# Fitting a minibinder to a fungal C-type lectin domain protein

How does a small protein grip a site that mixes exposed backbone, greasy side chains and scattered charges? Backbone groups need hydrogen-bond partners, nonpolar groups need shelter from water, and charges are costly to bury alone. That is the problem posed by this C-type lectin domain-containing protein from Sordariomycetes.

Target sequence: MLLSITHPGRLLALLLVAHGALAQTTTGIVVMPTPLDWDNAYARCRELGYGMYPVPASPTDAVYDFVKNEPGDRFWITRRRGGSCTFMFKEPGGDLVAEAPCGEPLPAVCKMCSGDPWCP

The starting minibinder, 69 residues long: GSVEIDLDPRPRGVAIRRARADLAEGEVVRARLPEDDIDIEAVLRPRDTLIVRVKTPEGTQSFLIELEQ

Every structure and every verdict on binding here comes from computation, and none has been checked by experiment. Each variant makes one substitution in the working design, meaning the best design so far.

## The strands that pair with the target

What does L64I do in the binder's sixth strand?

Result: Predicted binding is far weaker. Binder Leu64 pairs its backbone with target Ile29 and rests against Ile29 and Phe66, whereas the isoleucine variant cannot be placed reliably. The two side chains are isomers, so shape is the likely issue: isoleucine branches right beside the backbone.

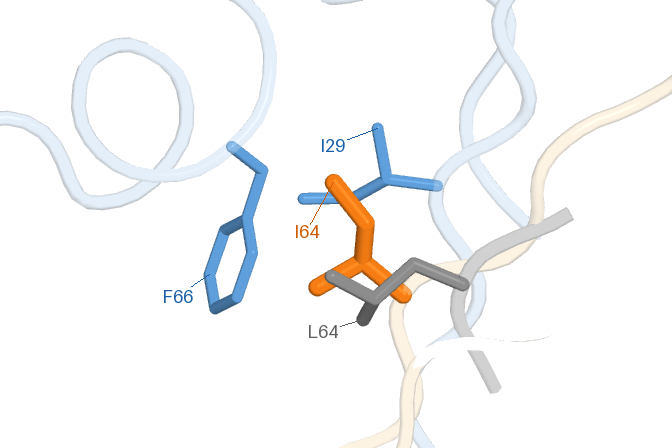
L64I beside target Ile29 and Phe66, with the old side chain in gray, the new one in orange and the target's residues in blue. Throughout, dashed lines are the polar contacts of just the one model drawn; only those that persist from model to model count as bonds in the text.

How does P9H fare in the first strand?

Result: It is predicted to diminish binding. Binder Pro9 lies against target His7, and with histidine no dependable complex emerges. Proline's ring restricts the backbone, and losing that restraint may be the cost.

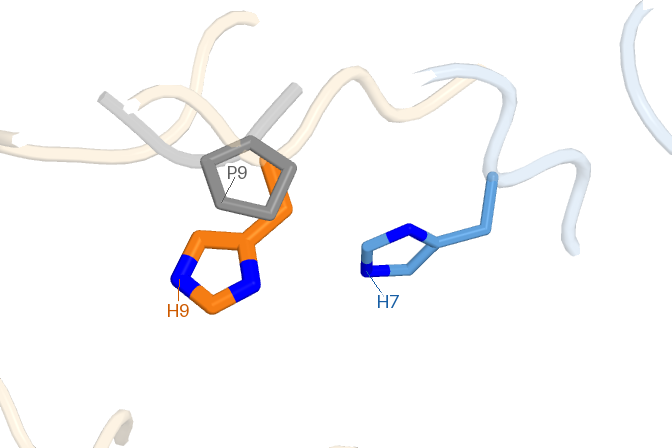
P9H shown with target His7.

What follows from reversing a charge in the sixth strand with E66R?

Result: The variant is much less likely to bind, by the model. Binder Glu66 pairs with target Thr27 through the backbone, which arginine could also do, yet the variant has no trustworthy placement. That contact does not explain the loss.

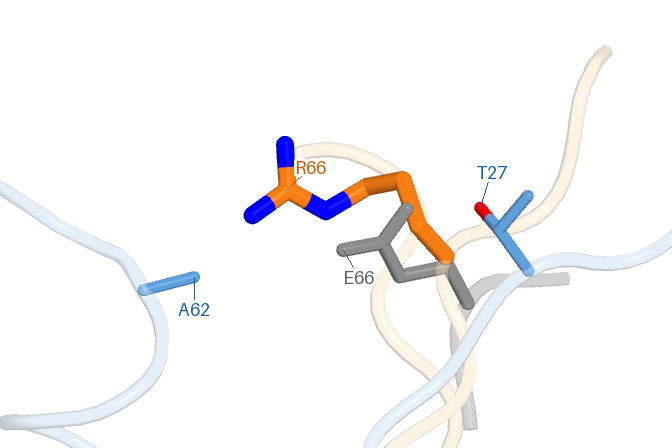
E66R near target Thr27 and Ala62.

And what about adding a charge to the first strand with L7R?

Result: Predicted binding is much weaker. Binder Leu7 only grazes target Ile5, Thr6 and His7, but with arginine the whole arrangement becomes uncertain. A charge may be hard to accommodate beside this largely nonpolar stretch. The starting sequence remains the working design.

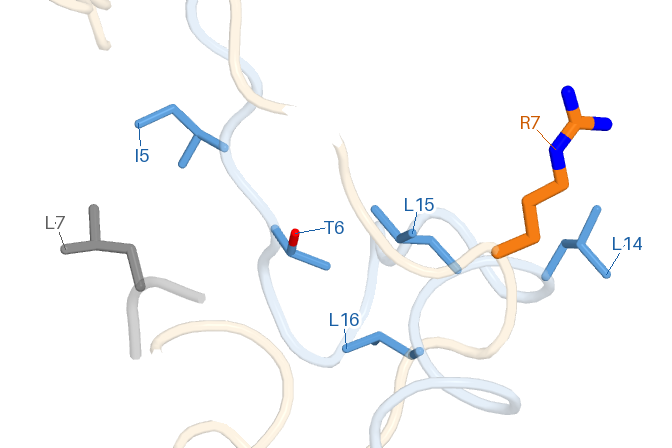
L7R laid onto the earlier design's pose, with target Ile5, Thr6, Leu14, Leu15 and Leu16.

## The binder's first two strands

What happens when R18N puts a short, neutral amide in the second strand?

Result: The substitution is predicted to boost binding, and it enters the working design. Both side chains merely brush target Gln24 and Thr26, so the local contacts offer little explanation. Elsewhere, binder Val29 gains contact with target His7, suggesting that the partners settle together differently.

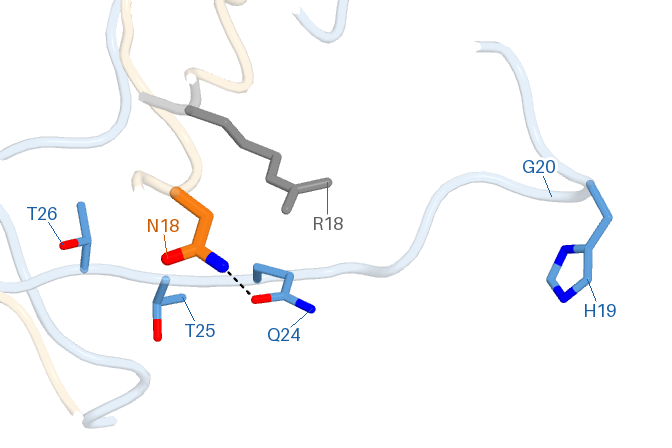
R18N among target His19, Gly20, Gln24, Thr25 and Thr26.

What if N18L makes that position nonpolar at a similar size?

Result: By the model, binding becomes far less likely. Binder Asn18 sits lightly against target Gln24 and Thr26, while the leucine variant finds no convincing fit. Those polar neighbours may favor a side chain with a polar end.

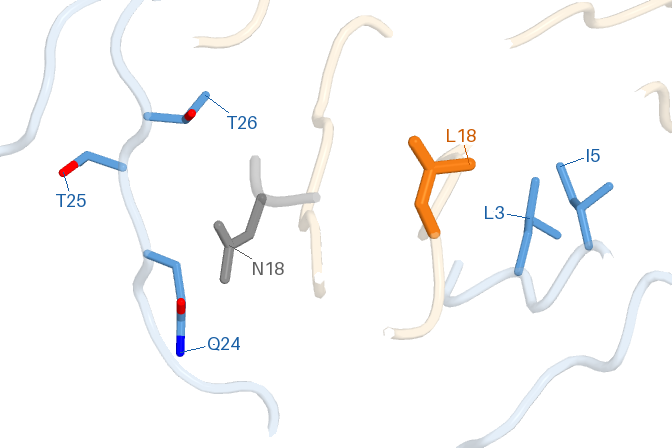
N18L laid onto the earlier design's pose, with target Leu3, Ile5, Gln24, Thr25 and Thr26.

How does the first strand respond when I5L moves a branch point outward?

Result: Predicted binding is stronger, and the substitution is kept. The backbone of binder Ile5, initially paired with target Ser4 and Thr6, by now pairs with Leu3. Leucine preserves that bond and adds packing against target Ile5, while binder Gln61 gains contact with target Met32. A closer nonpolar fit plausibly contributes.

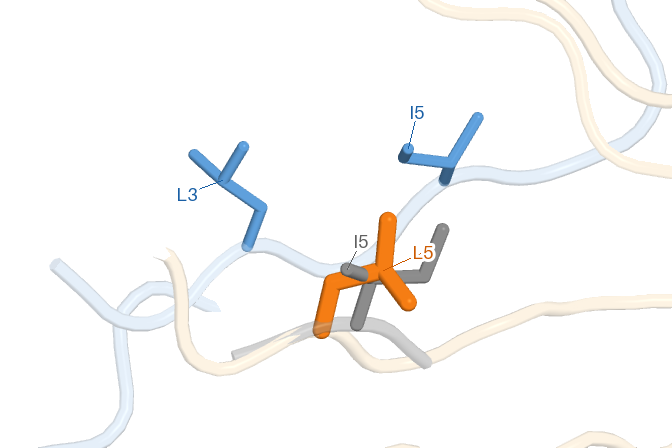
I5L next to target Leu3 and Ile5.

## Side chains across the binder's strands

What does S62H do by bringing a ring into the sixth strand?

Result: It is predicted to diminish binding sharply. Binder Ser62 pairs its backbone with target Val31, nestles against Phe66 and hydrogen-bonds to Glu70. The histidine variant cannot be positioned with confidence, perhaps because its ring is too large for a space that suits a hydroxyl.

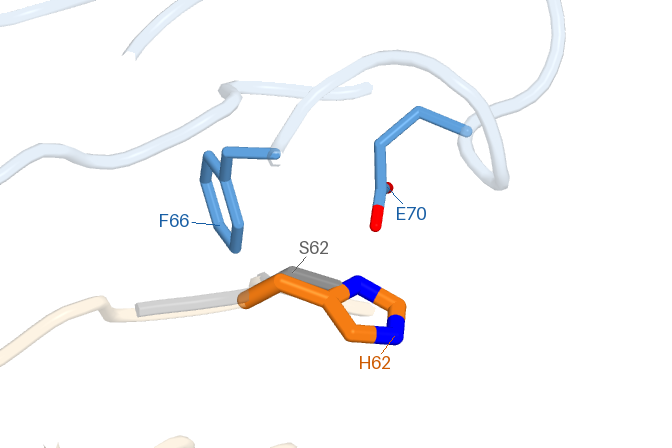
S62H laid onto the earlier design's pose, with target Phe66 and Glu70.

With binder Leu5 in place, what comes of restoring arginine through N18R?

Result: Predicted binding is weaker, in agreement with the earlier comparison. Binder Asn18 skims target Ala23, Thr25 and Thr26, whereas arginine skims only Thr26. Such faint contacts give at best a partial explanation, and asparagine stays.

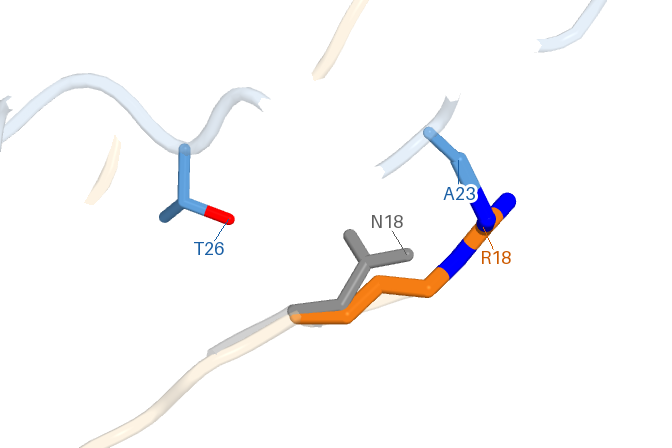
N18R with the old binder laid onto the new pose, beside target Ala23 and Thr26.

What is the effect of removing a methyl group from the third strand with A31G?

Result: The model makes this variant less likely to bind. Binder Ala31 presses against target Ile5, while glycine scarcely reaches Ile5 or Leu12. The methyl probably fills a small nonpolar gap, and glycine may also loosen the strand.

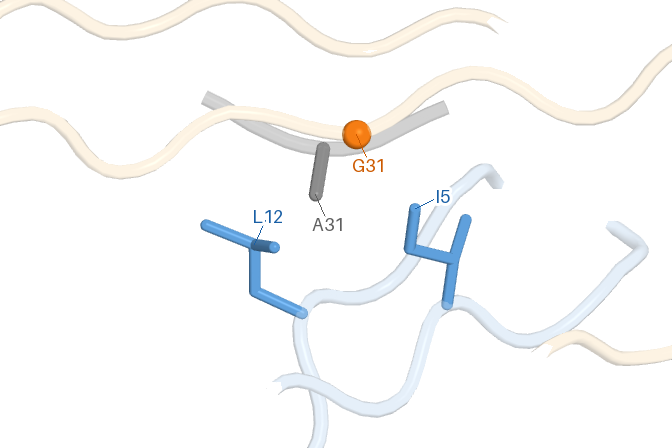
A31G with target Ile5 and Leu12.

## Around the target's N-terminus

What happens when D36F trades an acid for an aromatic ring in a binder loop?

Result: Predicted binding is stronger, and Phe36 joins the working design. Aspartate hardly meets target Met1, but phenylalanine lies against it, and aromatic rings generally suit methionine. Binder Asp6 also gains a hydrogen bond to the Met1 backbone, while binder Asn18 and Leu33 gain packing with target Gln24 and Leu11, respectively. The benefit may therefore extend beyond the ring.

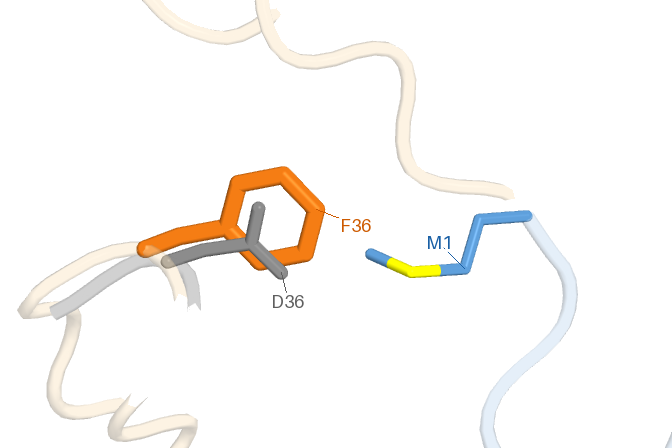
D36F beside target Met1.

What about another acid-to-nonpolar exchange, E4L, in the first strand?

Result: Predicted binding is about the same, so binder Glu4 stays. Either side chain leans on target Ser4, a small polar partner that probably offers leucine little to bury. Binder Asn18 and Ile65 lose their contacts with target Thr26, at no evident cost.

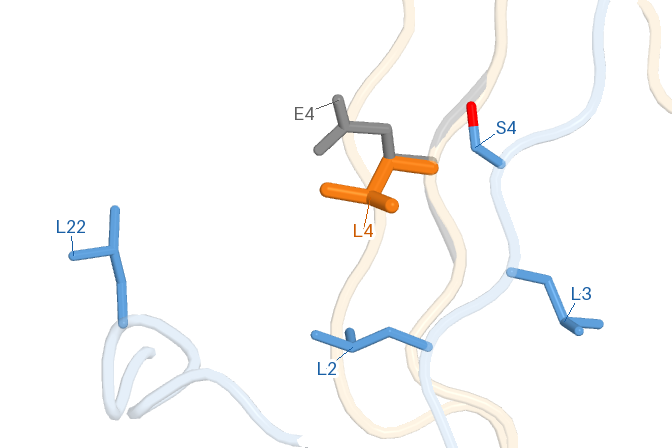
E4L among target Leu2, Leu3, Ser4 and Leu22.

How does V29T, which swaps a methyl for a hydroxyl, play out in the third strand?

Result: By the model, the variant is about as likely to bind, and valine is retained. Binder Val29 touches target Ile5, Thr6 and His7, while threonine keeps only Ile5. Binder Glu27 picks up His7, but Asp6 loses its bond to target Met1, and Asn18 and Ile65 again let go of target Thr26. These contacts apparently can shift with little net effect.

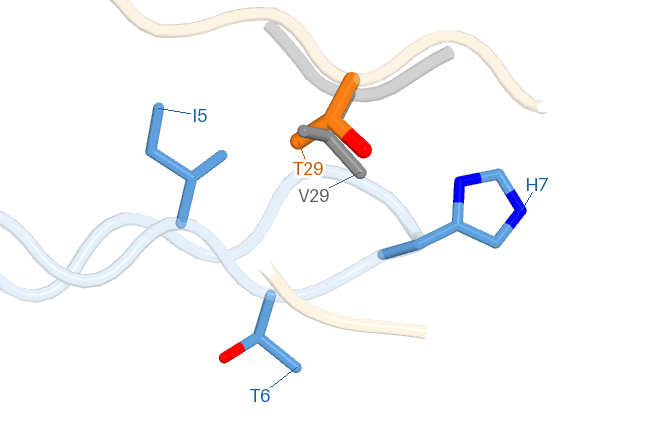
V29T with target Ile5, Thr6 and His7.

## Along the target from Leu22 to Ile29

What does a flexible, charged side chain do in N18K?

Result: Predicted binding is essentially unchanged, and asparagine remains. Binder Asn18 now rests on target Leu22 and Gln24, and its backbone hydrogen-bonds to Thr26. Lysine keeps the packing without that bond. Positive charge alone therefore seems unlikely to explain arginine's poorer showing, although arginine was compared in earlier designs.

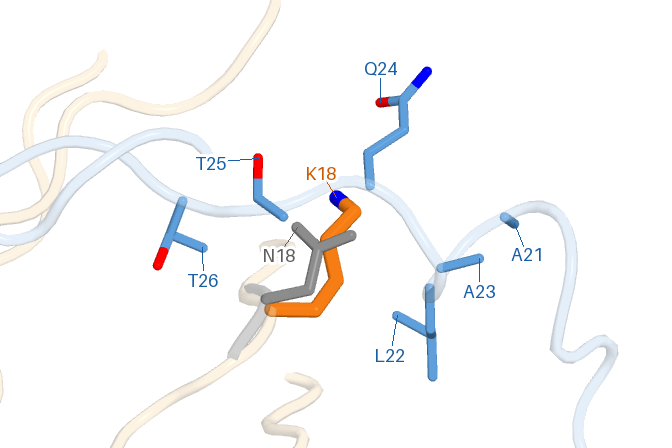
N18K along the target stretch from Ala21 to Thr26.

How does the sixth strand take L64R?

Result: Predicted binding holds level, so leucine stays. Binder Arg64 preserves the backbone pairing with target Ile29 and the contact with Phe66, and also packs against Ile29. Its unbranched hydrocarbon stem may stand in for leucine, which fits the idea that isoleucine's problem is branching near the backbone.

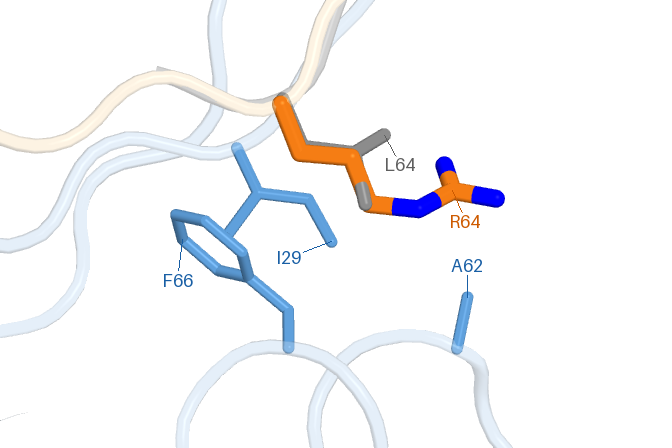
L64R near target Ile29, Ala62 and Phe66.

What comes of a compact, branched side chain in N18V?

Result: The substitution is predicted to diminish binding greatly. Where binder Asn18 engages target Leu22, Gln24 and Thr26, the valine variant yields no reliable complex. Together with leucine, it suggests that a purely nonpolar side chain suits this position poorly.

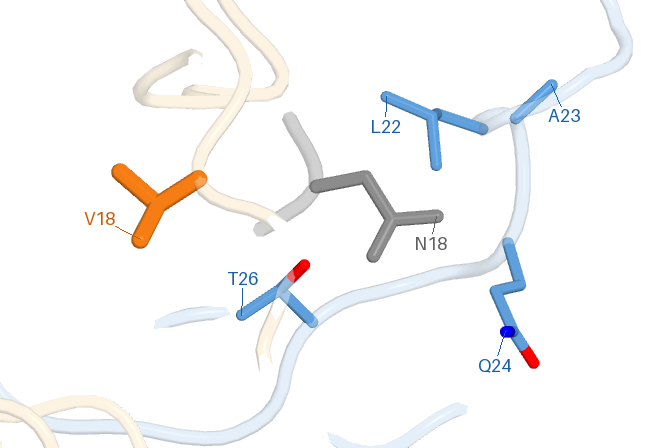
N18V laid onto the earlier design's pose, with target Leu22, Ala23, Gln24 and Thr26.

## The whole interface

The best design carries I5L, R18N and D36F, and its predicted binding is far stronger than that of the start, with a confidently modelled interface.

Its sequence: GSVELDLDPRPRGVAIRNARADLAEGEVVRARLPEFDIDIEAVLRPRDTLIVRVKTPEGTQSFLIELEQ

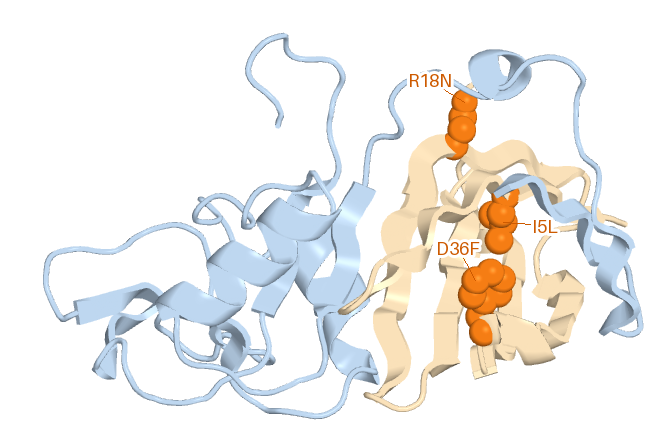
The whole final complex, with the target in pale blue, the binder in pale orange and side chains that differ from the start as orange spheres.

So what does this target want? The predictions favor backbone pairing along two binder strands: the first with target Met1, Leu3 and Ile5, and the sixth with target Thr27, Ile29 and Val31. Binder Arg12, Arg53 and Glu58 add modelled salt bridges to target Glu47, Glu70 and Arg44, respectively, though no variant tests them.

Facing the target's greasy N-terminus, the binder is predicted to do best with leucine at 5 and 7, proline at 9, alanine at 31 and phenylalanine at 36. Elsewhere the predictions favor asparagine or lysine at 18, a small serine at 62, leucine or arginine at 64 and glutamate at 66. Positions 4 and 29 tolerate the alternatives tried.

The predictions argue against arginine at binder positions 7, 18 and 66, histidine at 9 and 62, glycine at 31, nonpolar leucine or valine at 18, and isoleucine at 64.